# Nanobody changes against a Bacilli acyl-CoA synthetase

The target is an acyl-CoA synthetase from Bacilli, possibly a single domain of it: MFFIVDRRKEMIITGGENVLPSEVEAVLTTHPLVAQGVVLSFDSPKYGESVAAAVVLTEDDPDFEQKLDEHMREKLAGYKVPRMYLKVTHMPLNSTSKPDKLELQKLMNQKAQDGKAHADEI

The starting nanobody binder, numbered sequentially along its chain: QVQLVETGGGLVQAGGSLRLSCATSGFTLRYLDMGWYRQAPGKERELVASITNRGSTNYADSVKGRFTISRDNAKNTISLEMNSLKPDDTAVYYCNIDPGGPRRPDNWGQGTQVTVSS

Here is the predicted structure of the unmutated complex.
């Protein structure tokens, strides 16, 4: 079997552990709420990178983050589980009509900073 | 610079209660799974309670029903409420991340001693 792209360039390293976004995406997209999902990292002061997911939902659900978290933790080791979910109405696309990972990265980092400004109810 | 400062330990009689606190700094607590570990003399450090970044908790069988972990992300603190303490709970208690994988945390605080007398 071959890899068309160099998957090592997309590897997320969190806490010294390797996370392959495609493995996480494969589990994420099995959930009925997920129409589309892209797994990326966001900046983490202690771990270099943290796992995050951008999702387009099949329907509105105010509890989608908790439901997806439960789903992912049932199927993946904890370090692979997204720490943050970014809901998007439409997946941003680059000039080749693929998910715009640079734009998603910026949005995820901005959301992480906004989270510092608001108290977490959990 | 990451810091973890545990407080709240002490000497307590069996059946008593203690509340441990962990002050964290140098990282964003909101996105991390966290845990309380303990180490008795001559034993390996063990995770006894964990809490996910979304607040779900898990406990070692030896403490289930007696210990409660909680988090306050706004104050950068993790707490452990310990009830119905037993002499076997005697240990130094540490907080740290719960990495959810094979690597163990490598940055530990001084811990806080809990001694339970019979």
């Amino acid at each position: 079997m071959f890899f068309i792209v160099d998957r090592r360039k997309e590897m997320i390293i969190t806490g010294g552990e390797n996370v392959l976004p495609s493995e996480v995406e494969a589990v994420l997209t099995t959930h009925p709420l997920v129409a589309q999902g892209v797994v990326l990292s966001f900046d983490s002061p202690k771990y270099g990178e943290s796992v995050a997911a951008a999702v387009v939902l099949t329907e509105d659900d105010p509890d989608f983050e908790q439901k997806l978290d439960e789903h992912m933790r049932e199927k993946l080791a904890g370090y692979k589980v997204p720490r943050m979910y970014l809901k998007v109405t439409h997946m941003p696309l680059n000039s080749t009509s693929k998910p715009d990972k640079l734009e998603l990265q910026k949005l995820m980092n901005q959301k992480a900073q906004d989270g510092k400004a608001h108290a977490d109810e959990i | 610079q990451v810091q973890l400062v545990e407080t709240g330990g002490g000497l307590v009689q069996a059946g008593g209660s203690l509340r441990l606190s962990c002050a964290t700094s140098g990282f964003t607590l909101r996105y991390l799974d966290m845990g309380w570990y303990r180490q008795a003399p001559g034993k390996e450090r063990e995770l006894v309670a964990s809490i996910t970044n979304r607040g779900s908790t898990n406990y070692a069988d030896s403490v289930k029903g007696r210990f409660t972990i909680s988090r306050d992300n706004a104050k950068n603190t993790i707490s452990l409420e310990m009830n119905s303490l037993k002499p076997d709970d005697t240990a130094v208690y540490y907080c740290n991340i719960d990495p959810g994988g094979p690597r163990r945390p490598d940055n530990w605080g001084q811990g806080t001693q809990v001694t339970v007398s019979s």

Every structure and outcome here comes from computation, and none has been measured experimentally.

## Phe27→Leu and Arg54→Asn

Q: Do Phe27→Leu and Arg54→Asn strengthen predicted binding over the parent sequence (the best design so far)?

A: No, it gets much weaker. In the parent, binder Phe27 in CDR1 grazes target Pro45 and Lys46, while Arg54 in CDR2 forms a salt bridge with target Glu65. Neutral asparagine cannot pair charges, but the variant has no reliable pose to confirm a cause. The parent stays, as it does unless a trial improves on it.

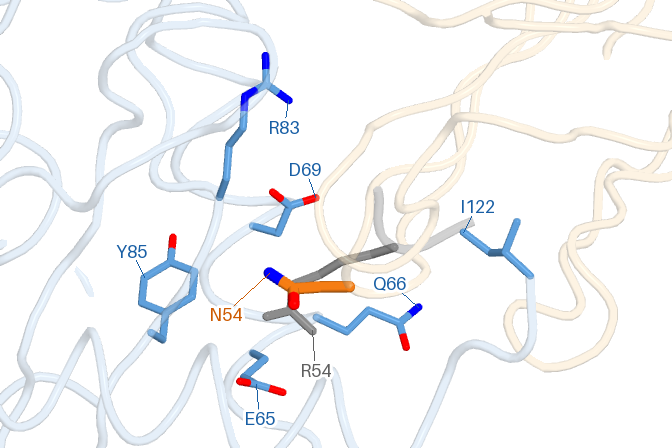
Arg54→Asn near target Glu65 and Asp69, with the old side chain gray, the new one orange and target residues blue. These views use one predicted model apiece and draw its polar contacts as dashes; some don't hold up in repeat predictions, and the text doesn't count them.

## Arg54→Tyr and Ile97→Phe

Q: What's the predicted binding outcome of Arg54→Tyr with Ile97→Phe?

A: A reduction. Binder Tyr54 still lies against target Glu65 and Asp69 and hydrogen-bonds to the Tyr85 backbone, but the salt bridge is gone. In CDR3, position 97 moves from target Tyr47 to Lys46. Either change could be responsible.

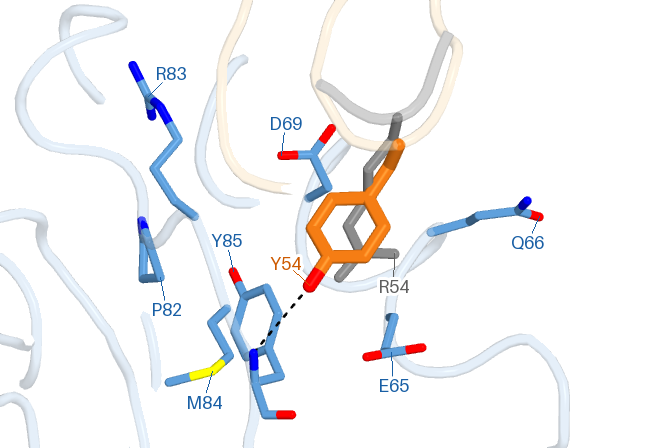
Arg54→Tyr near target Glu65, Asp69 and Tyr85.

## Leu32→Ser and Arg54→Tyr

Q: Do Leu32→Ser and Arg54→Tyr make the modelled binder stickier?

A: No, about equally sticky. Small, polar Ser32 in CDR1 gives up leucine's contact with target Tyr47. Binder Tyr54 hydrogen-bonds to target Glu65 and leans on Asp69 and Tyr85, perhaps compensating for the salt bridge. Arginine is evidently not indispensable here.

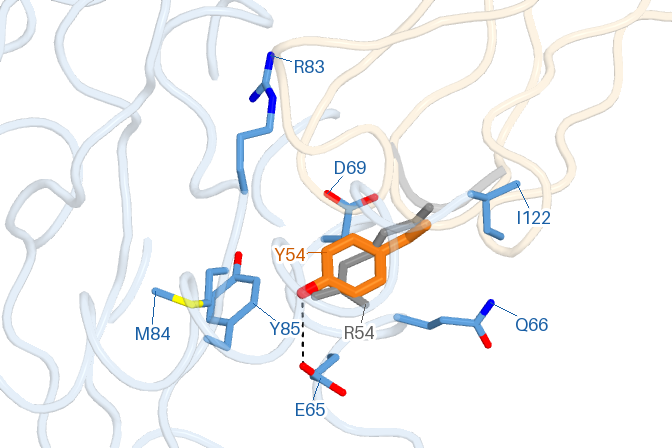
Arg54→Tyr beside target Glu65, Asp69 and Tyr85.

## Phe27→His and Tyr31→Asp

Q: Is the Phe27→His, Tyr31→Asp variant predicted to bind more strongly?

A: No, it appears to bind far more weakly, with no dependable pose. Binder Tyr31 in CDR1 had rested on target Phe42, Arg83, Met84 and Ala112. A short, charged aspartate probably suits that largely nonpolar patch poorly, though His27 may also contribute.

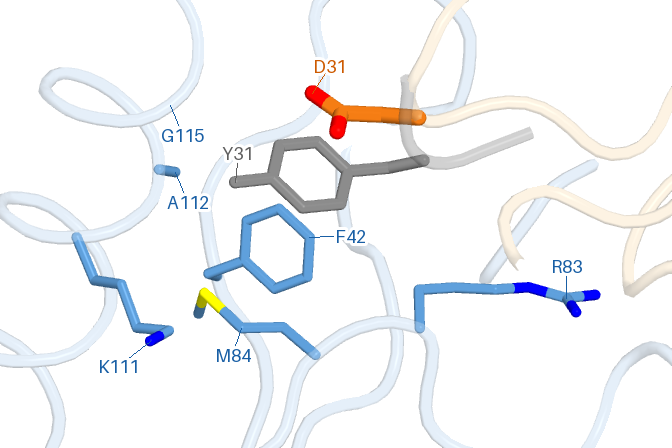
Tyr31→Asp laid onto the parent's pose, near target Phe42, Arg83, Met84 and Ala112.

## Thr28→Pro and Leu32→Phe

Q: Is predicted binding lost with Thr28→Pro and Leu32→Phe?

A: No, a great deal is gained. Binder Pro28 adds target Ala112 to the existing Lys116 contact and may stiffen CDR1. Where leucine reached only target Tyr47, the broader Phe32 ring also covers Phe42 and Ser44. Binder Val2 and Asn96 now engage Tyr47 too. The credit cannot be divided, and both changes enter the parent sequence.

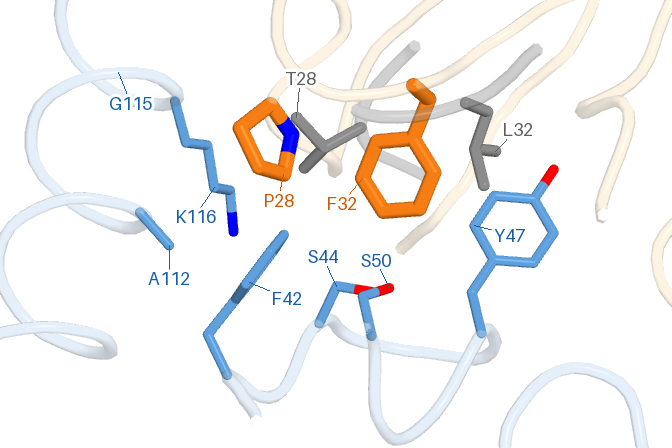
Leu32→Phe and Thr28→Pro near target Phe42, Ser44, Tyr47, Ala112 and Lys116.

## Pro28→Asp and Phe32→Leu

Q: How would you characterise the impact of Pro28→Asp and Phe32→Leu on the modelled bound state?

A: It is destabilised. Binder Asp28 only brushes target Ala112 and Lys116, and Leu32 makes no lasting contact. Binder Val2 and Asn96 also leave target Tyr47, suggesting that the previous pair of changes supported those contacts.

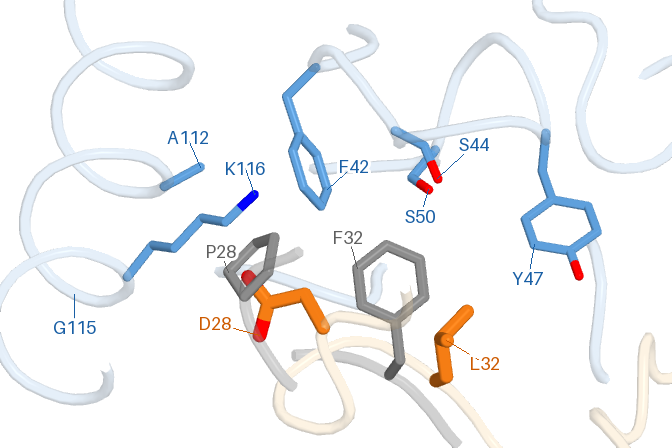
Phe32→Leu and Pro28→Asp near target Phe42, Tyr47, Ala112 and Lys116.

## Gly26→Pro and Gly101→Ser

Q: Do Gly26→Pro and Gly101→Ser strengthen predicted binding?

A: No, it weakens sharply. Binder Ser101 in CDR3 gains a hydrogen bond to target Glu17 and rests on Tyr79, but Pro26 in CDR1 makes no stable contact, and binder Val2 and Asn96 lose target Tyr47. The loops may need glycine's backbone freedom at one or both positions.

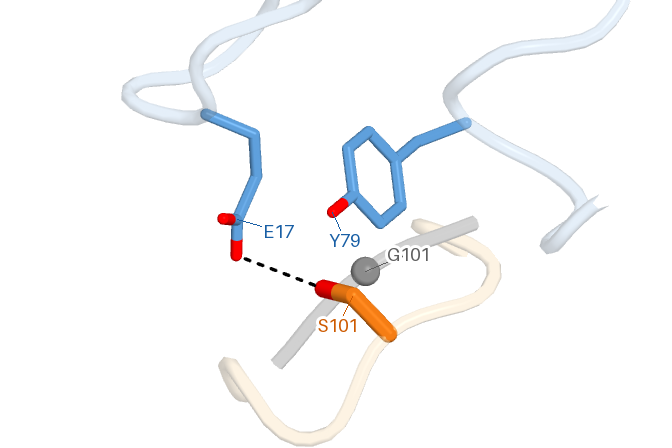
Gly101→Ser near target Glu17 and Tyr79.

## Pro28→Ile and Arg54→Lys

Q: What's the predicted binding outcome of Pro28→Ile with Arg54→Lys?

A: A large reduction. Binder Lys54 preserves the salt bridge to target Glu65, while Ile28 keeps target Lys116 but loses Ala112. Binder hydrogen bonds from Asn96 to target Tyr47 and from the Pro99 backbone to target Arg83 vanish. Keeping the charge is not enough in this pairing.

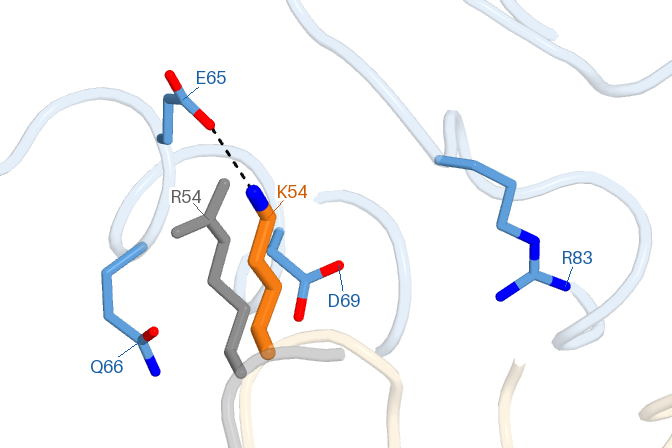
Arg54→Lys near target Glu65 and Asp69.

## Phe32→Leu and Asp98→Tyr

Q: Do Phe32→Leu and Asp98→Tyr make the modelled binder stickier?

A: No, far less sticky. Binder Leu32 again loses target Phe42, Ser44 and Tyr47. In CDR3, Asp98 had skimmed target Arg83, whereas Tyr98 finds no regular partner. The pose shifts, possibly because the loop must accommodate the bulky ring.

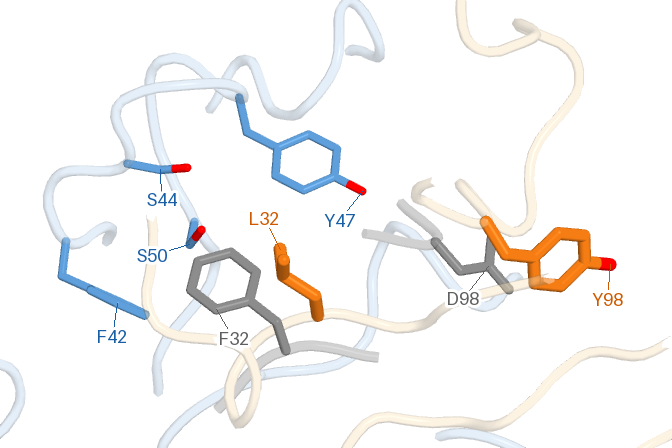
Phe32→Leu and Asp98→Tyr, with target Phe42, Ser44, Tyr47 and Ser50.

## Phe27→Tyr and Phe32→Ile

Q: Is the Phe27→Tyr, Phe32→Ile variant predicted to bind more strongly?

A: No, it appears to bind much more weakly. Binder Tyr27 extends its contacts from target Tyr47 to Ser44 and Pro45, but Ile32 retains only Tyr47, and binder Asn96 loses its hydrogen bond. Branched isoleucine may be a poor substitute for a flat ring.

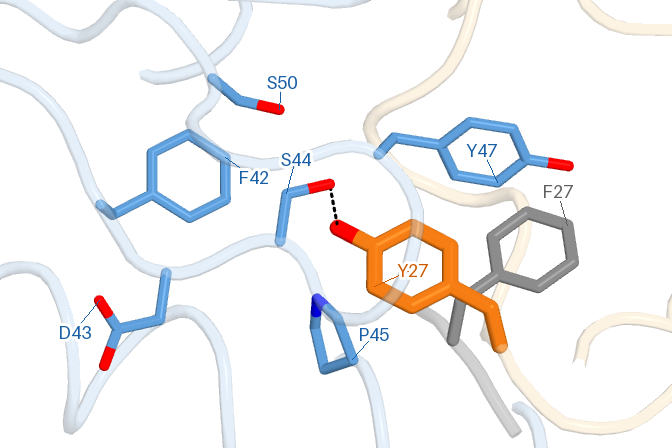
Phe27→Tyr near target Ser44, Pro45 and Tyr47.

## Asn58→Lys and Pro99→Tyr

Q: Is predicted binding lost with Asn58→Lys and Pro99→Tyr?

A: No, it's gained. Binder Tyr99 in CDR3 keeps the backbone hydrogen bond to target Arg83, settles against Gly15 and hydrogen-bonds to the Tyr47 backbone. Position 58 in CDR2 has no consistent target contact before or after, so Tyr99 is the likelier cause, though it is not tested alone. Both changes join the parent sequence.

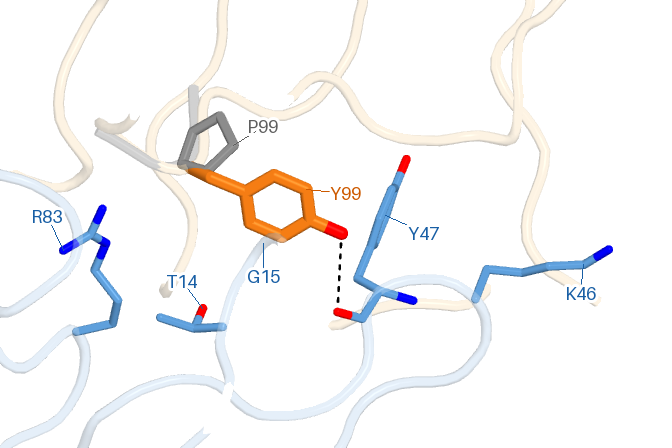
Pro99→Tyr near target Gly15, Tyr47 and Arg83.

## Phe27→Leu and Gly101→Ser

Q: How would you characterise the impact of Phe27→Leu and Gly101→Ser on the modelled bound state?

A: It is strongly destabilised. Binder Leu27 still meets target Tyr47, and Ser101 again bonds to target Glu17. However, binder Phe32 loses target Phe42, and the Tyr99 backbone releases target Arg83. The new hydrogen bond may come at the expense of loop geometry.

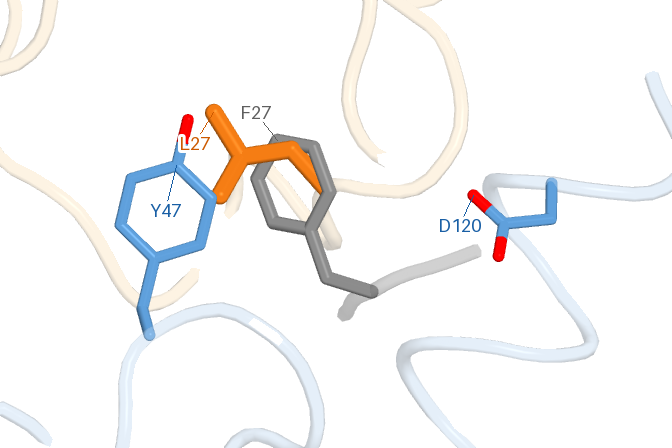
Phe27→Leu near target Tyr47.

## Gly26→Met and Phe32→Tyr

Q: Do Gly26→Met and Phe32→Tyr strengthen predicted binding?

A: No, it gets much weaker. Binder Met26 gains no firm contact. Tyr32 hydrogen-bonds to target Ser44 but no longer nestles against Phe42 and Tyr47, suggesting that its hydroxyl repositions the ring. Losing the glycine may matter too.

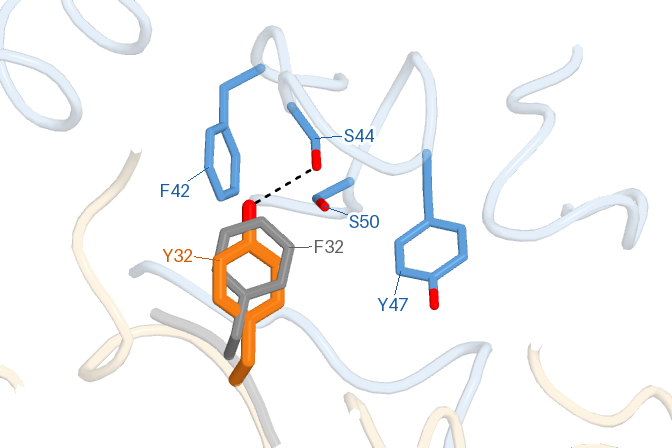
Phe32→Tyr near target Phe42, Ser44 and Tyr47.

## Tyr99→His and Asn107→Ile

Q: What's the predicted binding outcome of Tyr99→His with Asn107→Ile?

A: A steep reduction. Binder His99 retains target Gly15 and Arg83 but loses the bond to the Tyr47 backbone, probably being too short. In CDR3, nonpolar Ile107 gives up asparagine's hydrogen bond and contact with target Tyr47. Both changes thus remove links to the same residue.

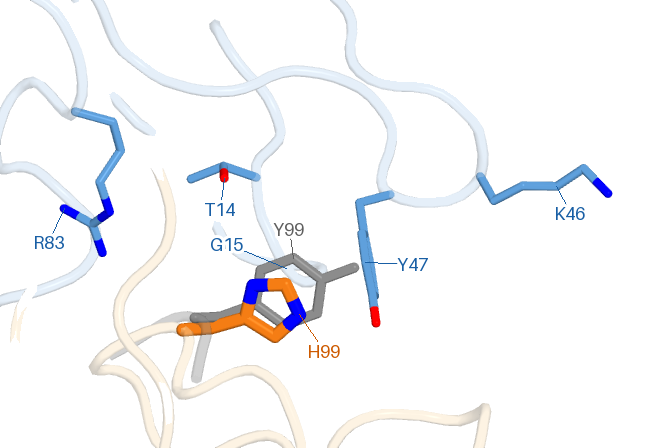
Tyr99→His near target Gly15, Tyr47 and Arg83.

## Pro28→Leu and Arg54→Thr

Q: Do Pro28→Leu and Arg54→Thr make the modelled binder stickier?

A: No, less sticky. Binder Leu28 still touches target Ala112. The short Thr54 hydrogen-bonds to target Asp69 but no longer reaches Glu65, and binder Phe32 slips off target Phe42. Lost reach or lost proline rigidity could explain the decline.

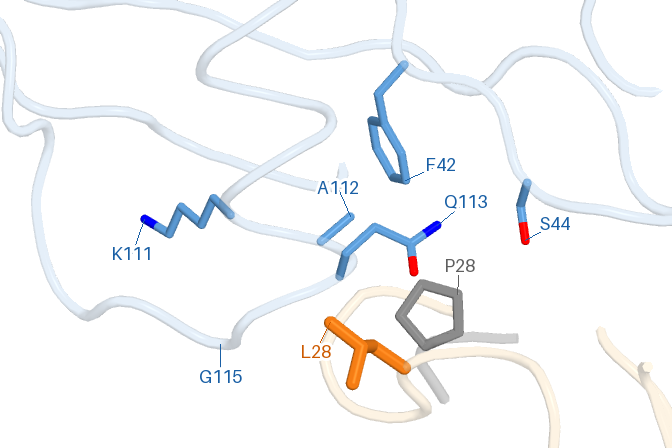
Pro28→Leu near target Lys111 and Ala112.

## Tyr31→Gln and Pro105→Gly

Q: Is the Tyr31→Gln, Pro105→Gly variant predicted to bind more strongly?

A: No, it appears to bind far more weakly, and its pose is uncertain. Binder Tyr31 had spanned target Phe42, Arg83, Met84, Lys111 and Ala112, bonding to the Lys111 backbone. Pro105 in CDR3 had rested on target Tyr47. Replacing both rings with flexible residues plausibly costs surface and rigidity.

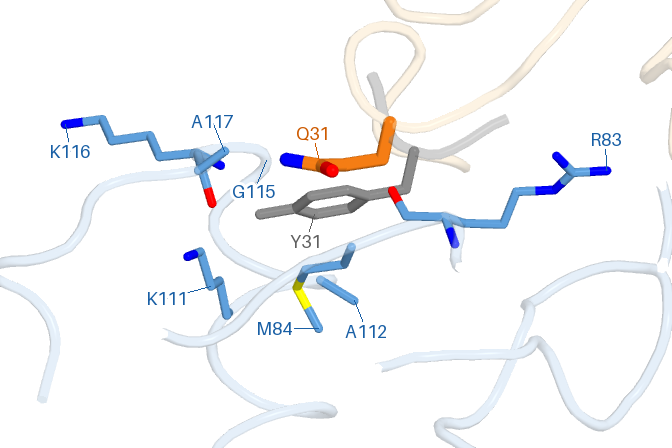
Tyr31→Gln near target Arg83, Met84, Lys111 and Ala112.

## Phe32→Tyr and Asn96→Val

Q: Is predicted binding lost with Phe32→Tyr and Asn96→Val?

A: Yes, it declines sharply. Binder Tyr32 keeps target Phe42 and hydrogen-bonds to Ser50, but leaves Ser44 and Tyr47. Val96 in CDR3 cannot make asparagine's hydrogen bond to target Tyr47, and binder Val2 and Phe27 lose that residue too. The cluster around it seems to unravel.

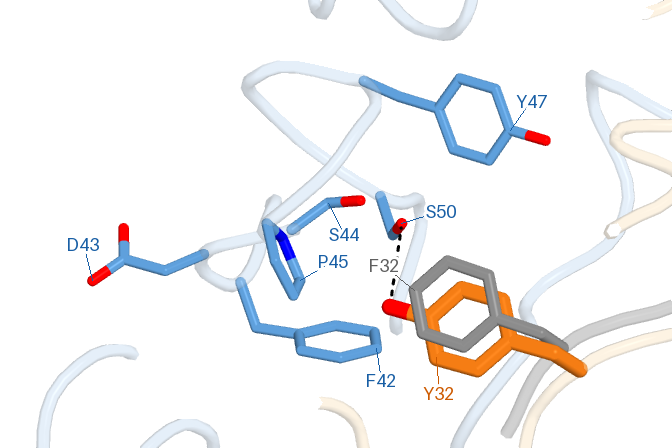
Phe32→Tyr near target Phe42, Tyr47 and Ser50.

## Asp33→Tyr and Tyr99→Gln

Q: How would you characterise the impact of Asp33→Tyr and Tyr99→Gln on the modelled bound state?

A: It is greatly destabilised. Binder Asp33 in CDR1 had formed salt bridges with target Arg73 and Arg83, while neutral Tyr33 merely lies against Arg83. Gln99, like histidine, misses the target Tyr47 backbone. Both losses probably count.

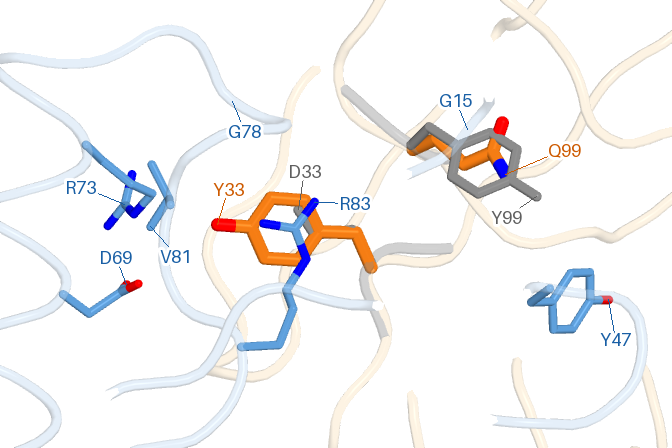
Tyr99→Gln and Asp33→Tyr near target Gly15, Tyr47, Arg73 and Arg83.

## The overall best design

The best design carries Thr28→Pro, Leu32→Phe, Asn58→Lys and Pro99→Tyr. It is predicted to bind far better than the starting nanobody, with a confidently modelled interface.

Its sequence: QVQLVETGGGLVQAGGSLRLSCATSGFPLRYFDMGWYRQAPGKERELVASITNRGSTKYADSVKGRFTISRDNAKNTISLEMNSLKPDDTAVYYCNIDYGGPRRPDNWGQGTQVTVSS

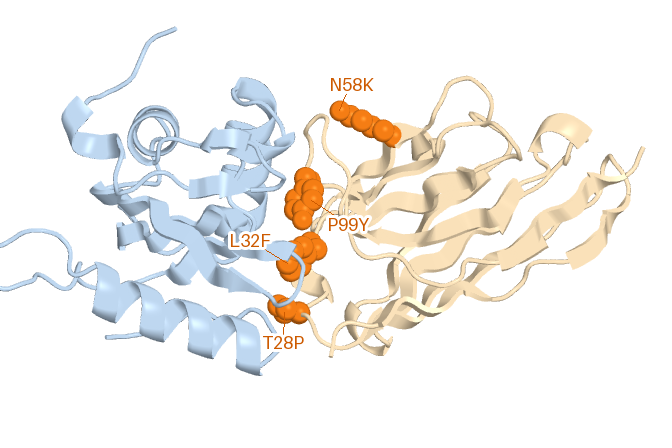
The final complex, with the target pale blue, the binder pale orange and side chains that differ from the start as orange spheres.

## What this target wants

Since the changes come in pairs, preferences at single positions are inferences. The predictions favor surrounding target Tyr47 with nonpolar contacts from binder Val2, Phe27, Phe32, Ile97 and Pro105, and hydrogen bonds from Asn96 and Asn107. They favor phenylalanine at binder position 32 to bridge target Phe42 and Tyr47, tyrosine at 31 for the patch around target Met84, proline at 28 against target Ala112, and tyrosine at 99 to reach the target Tyr47 backbone.

They also favor matching charges, with binder Asp33 facing target Arg73 and Arg83, and binder Arg54 facing target Glu65 and Asp69, although tyrosine at 54 is tolerated in one pairing.

The predictions argue against removing the binder's rings at 27, 31 or 99, putting aliphatic residues or tyrosine in place of Phe32, and replacing Gly26 or Gly101. An added hydrogen bond is not favored when it comes at the cost of established contacts.